Side-chain swaps in a minibinder against molybdopterin converting factor subunit 1

The target was molybdopterin converting factor subunit 1 from Pseudomonadota.

Target sequence: MVKLMYFAQLAETLDCTSEQVTLPVSVGNVSQLVDWLGRREDACWKALAGDKVAVMVNRQPSGPETAIKDGDEIAFIPERLK

Starting binder sequence: SEEKRRKVAEFARELRKQIKMVRKQGRGDPGRIAQDINEFLNIFRFFFRPYISAAKIERALKALQ

The predicted pose of the binder on its target:
Amino acid sequence: MVKLMYFAQLAETLDCTSEQVTLPVSVGNVSQLVDWLGRREDACWKALAGDKVAVMVNRQPSGPETAIKDGDEIAFIPERLK
Amino acid sequence: SEEKRRKVAEFARELRKQIKMVRKQGRGDPGRIAQDINEFLNIFRFFFRPYISAAKIERALKALQ
Repeated sequence: MVKLMYFAQLAETLDCTSEQVTLPVSVGNVSQLVDWLGRREDACWKALAGDKVAVMVNRQPSGPETAIKDGDEIAFIPERLK
Repeated sequence: SEEKRRKVAEFARELRKQIKMVRKQGRGDPGRIAQDINEFLNIFRFFFRPYISAAKIERALKALQ
């Protein structure tokens, strides 16, 4: 399982501040995680795919190819706060 | 500098909103609220470090509770 945290305006848009999820085998990096979350029924989750959203993995800056594994902490942060 | 002061004010405003949402989402579960607030504070400390001292960050965060 991984912990997902949604910061600031993202938390308001998603009506969710944090959650723990079990990732499918097909989700192994940040880009795949964002795509997977965006497939949820509520279209608001597509907000995470914007180019103004920074992603941190285990409190380190990350990119689309950054690997994700069980026990990781992933934070989604509006770029303006960075 | 002026840019640093503006960034700190923006972060304090967003942190206050974040804490309110965490408390609302965790209503009835004080353990979850405390854990989530602590985790979000760790992220805020990381982002505030270039702009203000750790002591000022902790004082501002305490005032928001």

All structures and binding changes were computed predictions, not measurements.

The first mutant combined p.Met21Asn, p.Phe40Ile and p.Asn42Glu, and its predicted affinity weakened greatly. In the starting binder, Met21 on helix 1 lay against target Ala11 and Glu12. On binder helix 2, Phe40 covered target Met5, Phe7 and Thr17, while Asn42 leaned on target Arg59. The mutant could not be placed reliably on the target, and no single swap could be blamed.

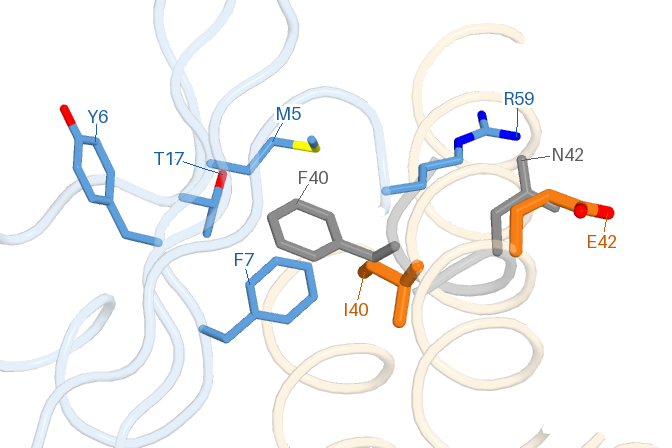
The swaps p.Phe40Ile and p.Asn42Glu near target Met5, Phe7 and Arg59, with old side chains gray, new ones orange and target residues blue. Dashes in these pictures mark polar contacts in a single prediction; some don't hold up in repeat predictions, and the text doesn't count them.

The computed effect of p.Arg32Lys, p.Phe40Glu and p.Asn42Glu on binding was strongly negative. Binder Arg32 had only grazed target Ser18, and lysine kept its charge. No dependable complex emerged, but a likelier culprit was binder Glu40, since burying a carboxylate against target Met5 and Phe7 would be costly.

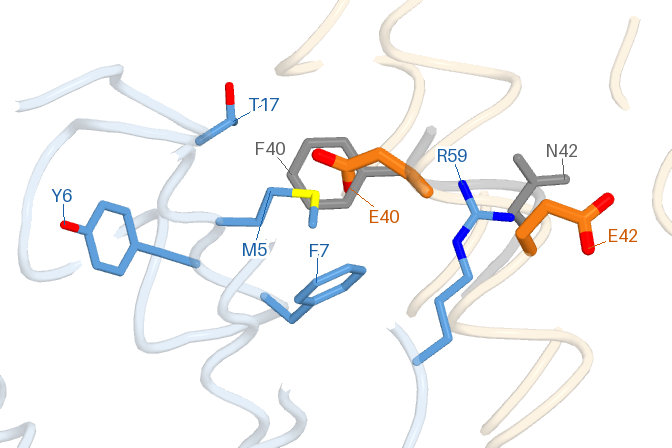
The swaps p.Phe40Glu and p.Asn42Glu beside target Met5, Phe7 and Arg59.

On its own, p.Met21Tyr was predicted to come out far behind the starting design. The binder's flexible methionine had fitted against target Ala11 and Glu12, and with tyrosine the binding mode became uncertain. That spot on a target helix probably had trouble accommodating a broad, rigid ring.

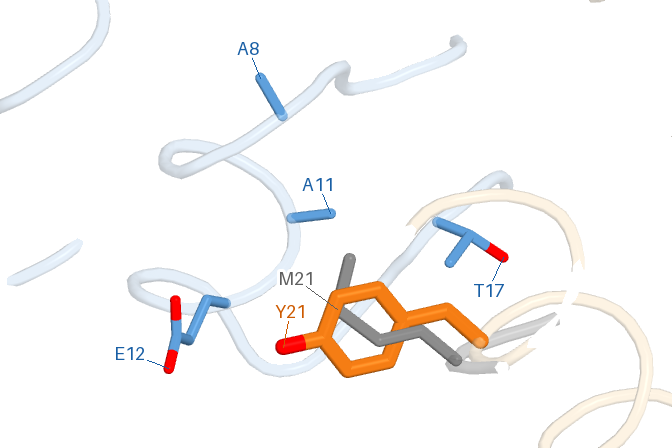
The swap p.Met21Tyr beside target Ala8, Ala11 and Glu12.

All told, the mutant with p.Gln18Asn, p.Gln25Thr and p.Phe40Thr was expected to bind much more weakly. Binder Gln18 had hydrogen-bonded to the backbone of target Tyr6 and Ala8 while resting on target Phe7, and binder Gln25 had bonded to the backbone and side chain of target Thr17. No clear arrangement replaced this. The shorter side chains may have fallen short of those partners, and binder Thr40 offered less nonpolar surface.

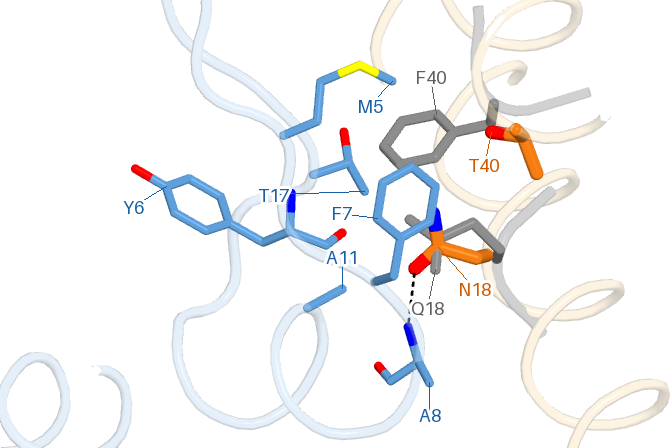
The swaps p.Gln18Asn and p.Phe40Thr among target Tyr6, Phe7, Ala8 and Thr17.

Together, p.Lys7Trp, p.Gln25Leu and p.Asp36Lys were modelled as highly unfavorable for binding. Binder Lys7 had donated a hydrogen bond to the backbone of target Arg80, and binder Asp36 had paired with target Lys3 and bonded to target Ser18. The mutant's placement was uncertain, but leucine could not supply glutamine's side-chain hydrogen bonds, and binder Lys36 plausibly repelled target Lys3.

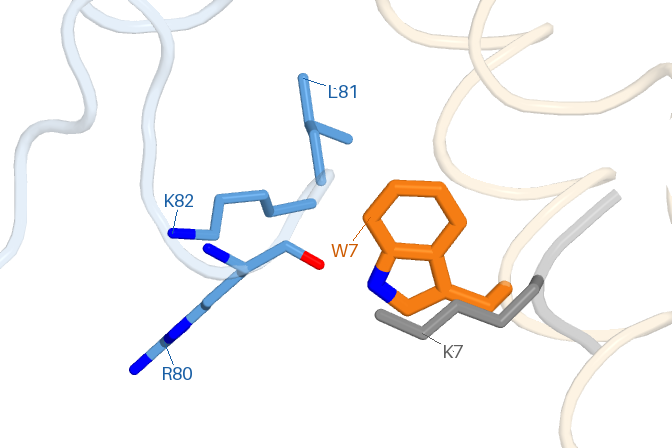
The swap p.Lys7Trp, laid onto the earlier design's pose, near target Arg80, Leu81 and Lys82.

With p.Gln18Ser, p.Phe40Glu and p.Ile43Glu, predicted affinity fell steeply. Binder Ile43 had sat against target Phe7 and Ile77, a helical turn from binder Phe40. No convincing complex formed, presumably because the glutamates brought charge to a greasy patch while serine lacked the reach of binder Gln18.

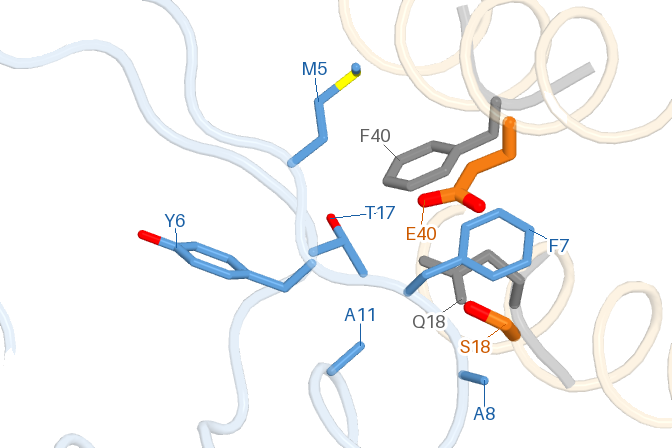
The swaps p.Gln18Ser and p.Phe40Glu, laid onto the earlier design's pose, near target Met5, Tyr6, Phe7 and Ala8.

The swaps p.Glu10Arg, p.Glu14Leu and p.Phe44Asn sharply weakened computed affinity. Both binder glutamates had touched target Leu81, with Glu14 also meeting target Ala8, and binder Phe44 had rested on target Phe7. Lost aromatic packing or a more positive surface near target Arg80 could have been responsible, though there was no trustworthy structure to check.

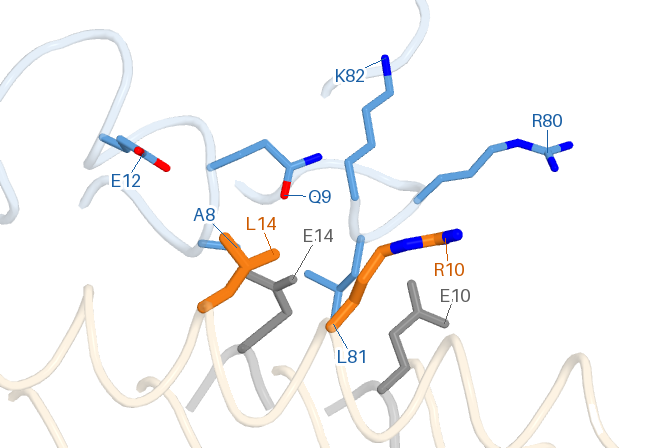
The swaps p.Glu14Leu and p.Glu10Arg near target Ala8, Arg80 and Leu81.

The predicted effect of p.Glu14Met, p.Met21Tyr and p.Asn42Lys on binding was negative. The original side chains had met target Ala8 and Leu81, Ala11 and Glu12, and Arg59, respectively. The drop was milder than with p.Met21Tyr alone, so the other swaps may have compensated in part, but with the binder's position unresolved, no contacts explained how.

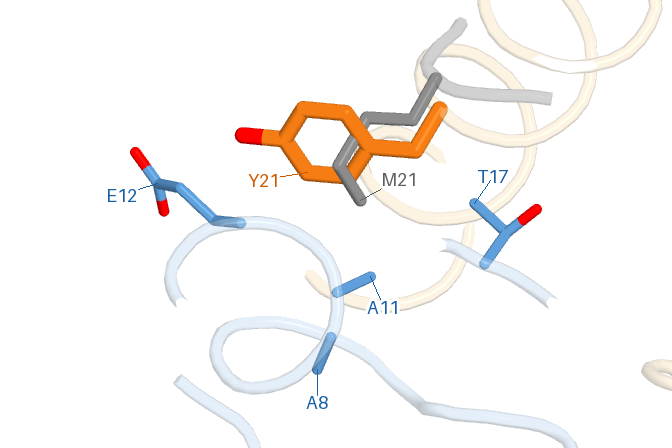
The swap p.Met21Tyr with target Ala11, Glu12 and Thr17.

A mutant carrying p.Phe11Leu, p.Gln18Arg and p.Glu39Gln was expected to finish far behind the starting design. Binder Phe11 had made no lasting contact, whereas binder Glu39 had formed a salt bridge with target Lys3. The mutant found no settled position. Neutral glutamine could not keep that bridge, and arginine may have fitted poorly where binder Gln18 had met the target backbone.

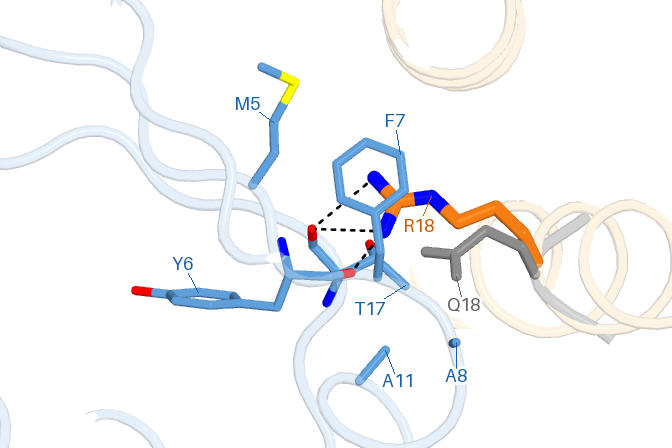
The swap p.Gln18Arg beside target Tyr6, Phe7 and Ala8.

Overall, the mutant with p.Glu39Asp, p.Phe40Val and p.Phe47Leu was predicted to bind much more strongly. Binder Asp39 kept the salt bridge to target Lys3 and added packing against target Met5, despite lying near the like-charged target Glu73. Binder Val40 retained only target Phe7, and binder Leu47 met target Leu81, where phenylalanine had touched target Met56, Ile77 and Lys82. Elsewhere, binder Glu14 gained a salt bridge with target Arg80, and binder Ile43 reached target Met56 and Ala75. Smaller side chains may have let helix 2 settle more snugly, although no swap was isolated. All three were carried forward in the best design so far.

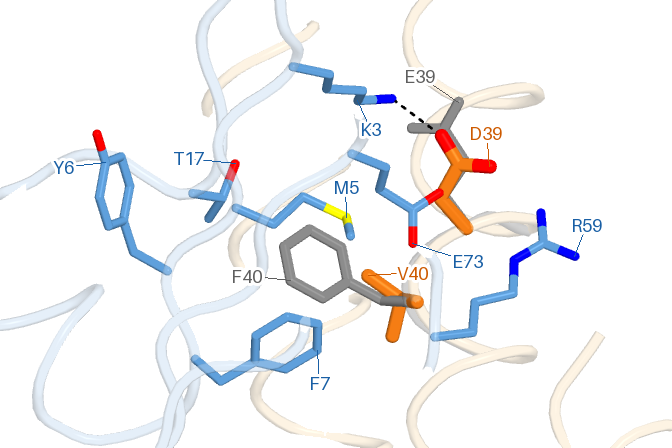
The swaps p.Glu39Asp and p.Phe40Val among target Lys3, Met5, Phe7 and Glu73.

Added to that design, p.Glu2Leu, p.Gly26Phe and p.Leu61Ile were computed to favor binding. Binder positions 2 and 61 had no persistent target contact before or after, and binder Phe26 merely brushed target Thr17 and Ser18, which glycine had not engaged. Binder Arg32 came near the like-charged target Lys3, and binder Ile43 lost contact with target Met5. These contacts did not explain the gain, but the swaps joined the best design so far.

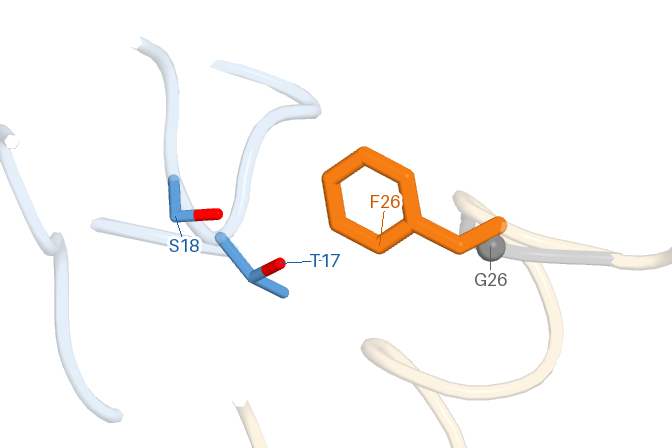
The swap p.Gly26Phe beside target Thr17 and Ser18.

With p.Val22Ala, p.Ile43Lys and p.Phe46Asn, modelled affinity dropped far below that of the best design so far. Binder Val22 had touched target Thr17, binder Ile43 had lain on target Phe7 and Met56, and binder Phe46 had covered target Met56 and Pro61. No reliable pose remained, probably because the swaps removed nonpolar packing and put a charge in its midst.

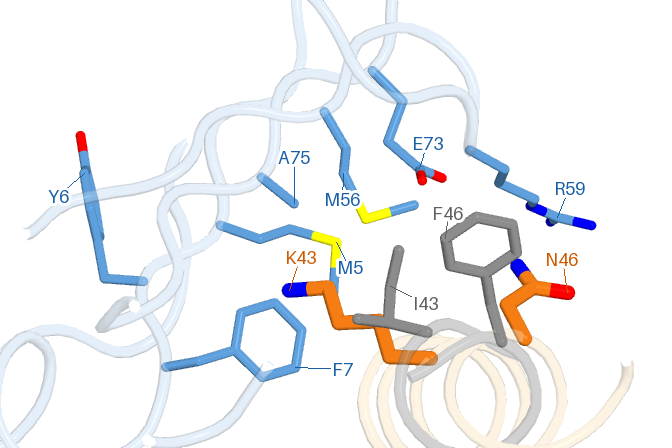
The swaps p.Ile43Lys and p.Phe46Asn, laid onto the earlier design's pose, near target Phe7, Met56 and Arg59.

The combination of p.Val40Leu, p.Asn42Tyr and p.Ile43Lys greatly weakened predicted affinity. The replaced residues had contacted target Phe7, Arg59 and Met56, and the mutant could not be positioned with confidence. Binder Lys43, shared with the previous mutant, was the natural suspect, though the added bulk at binder positions 40 and 42 could have contributed.

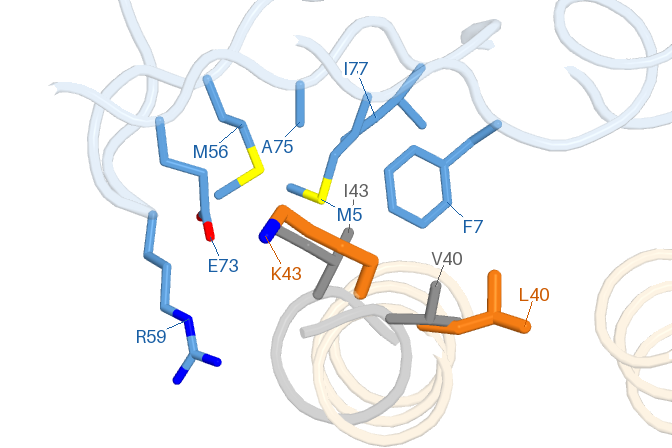
The swaps p.Ile43Lys and p.Val40Leu among target Phe7, Met56, Ala75 and Ile77.

The computed effect of p.Arg5Glu, p.Val22Ile and p.Phe44Tyr on binding was about neutral. Binder position 5 still made no stable contact, while binder Ile22 and Tyr44 kept their predecessors' packing on target Thr17 and Phe7, respectively. Binder Lys7 gained a hydrogen bond to the target Arg80 backbone and binder Phe11 met target Leu81, but binder Leu47 lost target Ile77. These shifts seemed to balance, and the swaps were not kept.

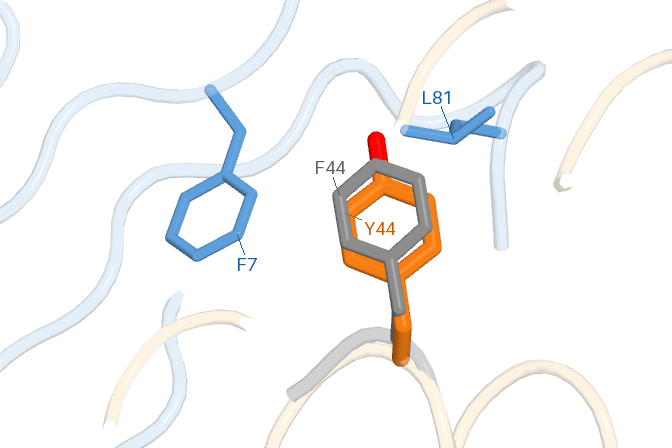
The swap p.Phe44Tyr beside target Phe7 and Leu81.

The mutant with p.Gln18Trp, p.Asp39Tyr and p.Asn42Tyr was predicted to trail the best design so far by a wide margin. Binder Trp18 lay against target Phe7, Ile77, Pro78 and Leu81 but lacked glutamine's hydrogen bonds to the backbone. Binder Tyr39 traded salt bridges with target Lys3 and Arg59 for broader packing and a hydrogen bond to target Glu73, while binder Tyr42 touched target Met56 as well as Arg59. Binder Lys17 lost its salt bridge to target Glu12, and binder Gln25 and Ile43 came off target Cys16 and Phe7, respectively. The new aromatic packing apparently could not replace these specific interactions.

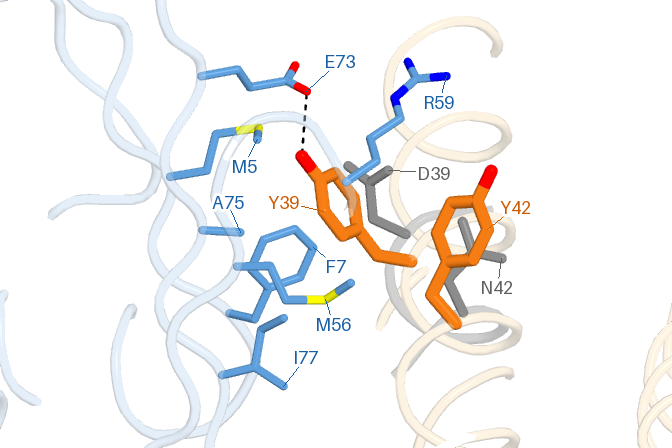
The swaps p.Asp39Tyr and p.Asn42Tyr, with the old binder laid onto the new pose, near target Met5, Met56, Arg59 and Glu73.

Taken together, p.Asp39Glu, p.Phe46Ile and p.Phe48Tyr gave a mutant expected to bind much more weakly. Binder Asp39 had bridged target Lys3 and Arg59, binder Phe46 had covered target Met56 and Pro61, and binder Phe48 had touched target Leu81. The new complex was too uncertain to interpret. Glutamate had reached target Lys3 in the starting design, so either its length mattered here or the phenylalanine swaps did the damage.

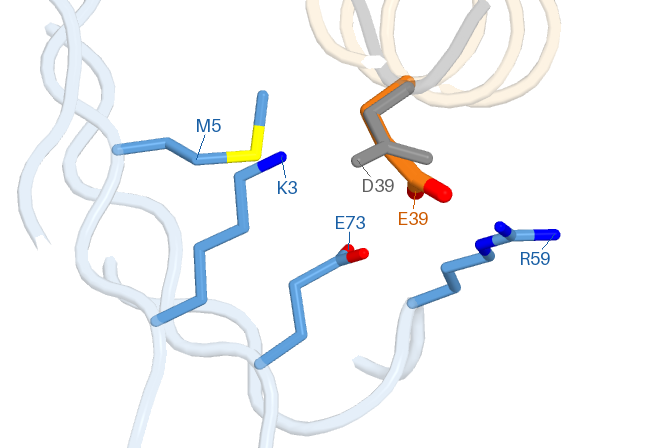
The swap p.Asp39Glu, laid onto the earlier design's pose, among target Lys3, Met5, Arg59 and Glu73.

With p.Phe11Leu alone, predicted affinity rose. Binder Leu11 nestled against target Leu81, where phenylalanine had held no steady contact. Binder Lys7 also recovered its hydrogen bond to the target Arg80 backbone, and binder Ile43 regained target Met5. Leucine probably fitted this edge better, and it was kept. Its earlier poor showing likely came from the accompanying p.Gln18Arg and p.Glu39Gln, although the background also differed.

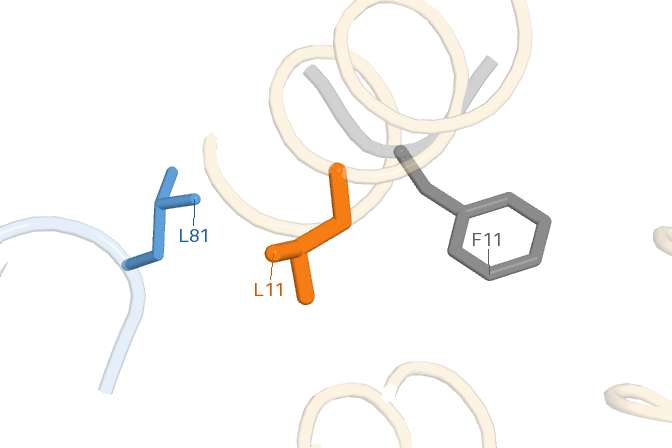
The swap p.Phe11Leu beside target Leu81.

That mutant was the best overall, predicted to bind far better than the start and with a confidently modelled interface. It carried p.Glu2Leu, p.Phe11Leu, p.Gly26Phe, p.Glu39Asp, p.Phe40Val, p.Phe47Leu and p.Leu61Ile.

Final binder sequence: SLEKRRKVAELARELRKQIKMVRKQFRGDPGRIAQDINDVLNIFRFLFRPYISAAKIERAIKALQ

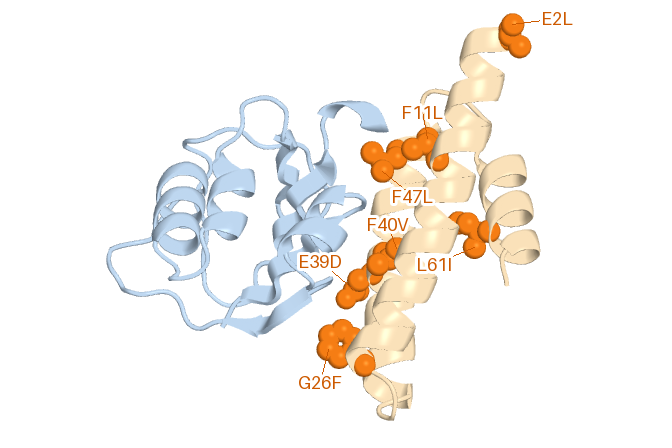
The whole final complex, with the target pale blue, the binder pale orange and side chains that differ from the start as orange spheres.

The predictions favored a binder whose helix 2 laid a nonpolar face across target strand residues Met5, Phe7, Met56, Ala75 and Ile77. Binder Ile43 sat at its center, with aromatic rings at 44 and 46 and the more compact Val40 and Leu47 alongside. On binder helix 1, the favored design had leucine at 11 against target Leu81, flexible methionine at 21, a small branched residue at 22, and glutamines at 18 and 25 to hydrogen-bond to the target backbone. Around this core, binder Asp36 and Asp39 paired with target Lys3, binder Glu10 and Glu14 with target Arg80, and binder Lys17 with target Glu12.

The predictions argued most directly against tyrosine at binder position 21. With less certainty, because those swaps came in groups, they also disfavored charge at binder positions 40 and 43, replacing binder Gln18, and removing the acids that faced target Lys3.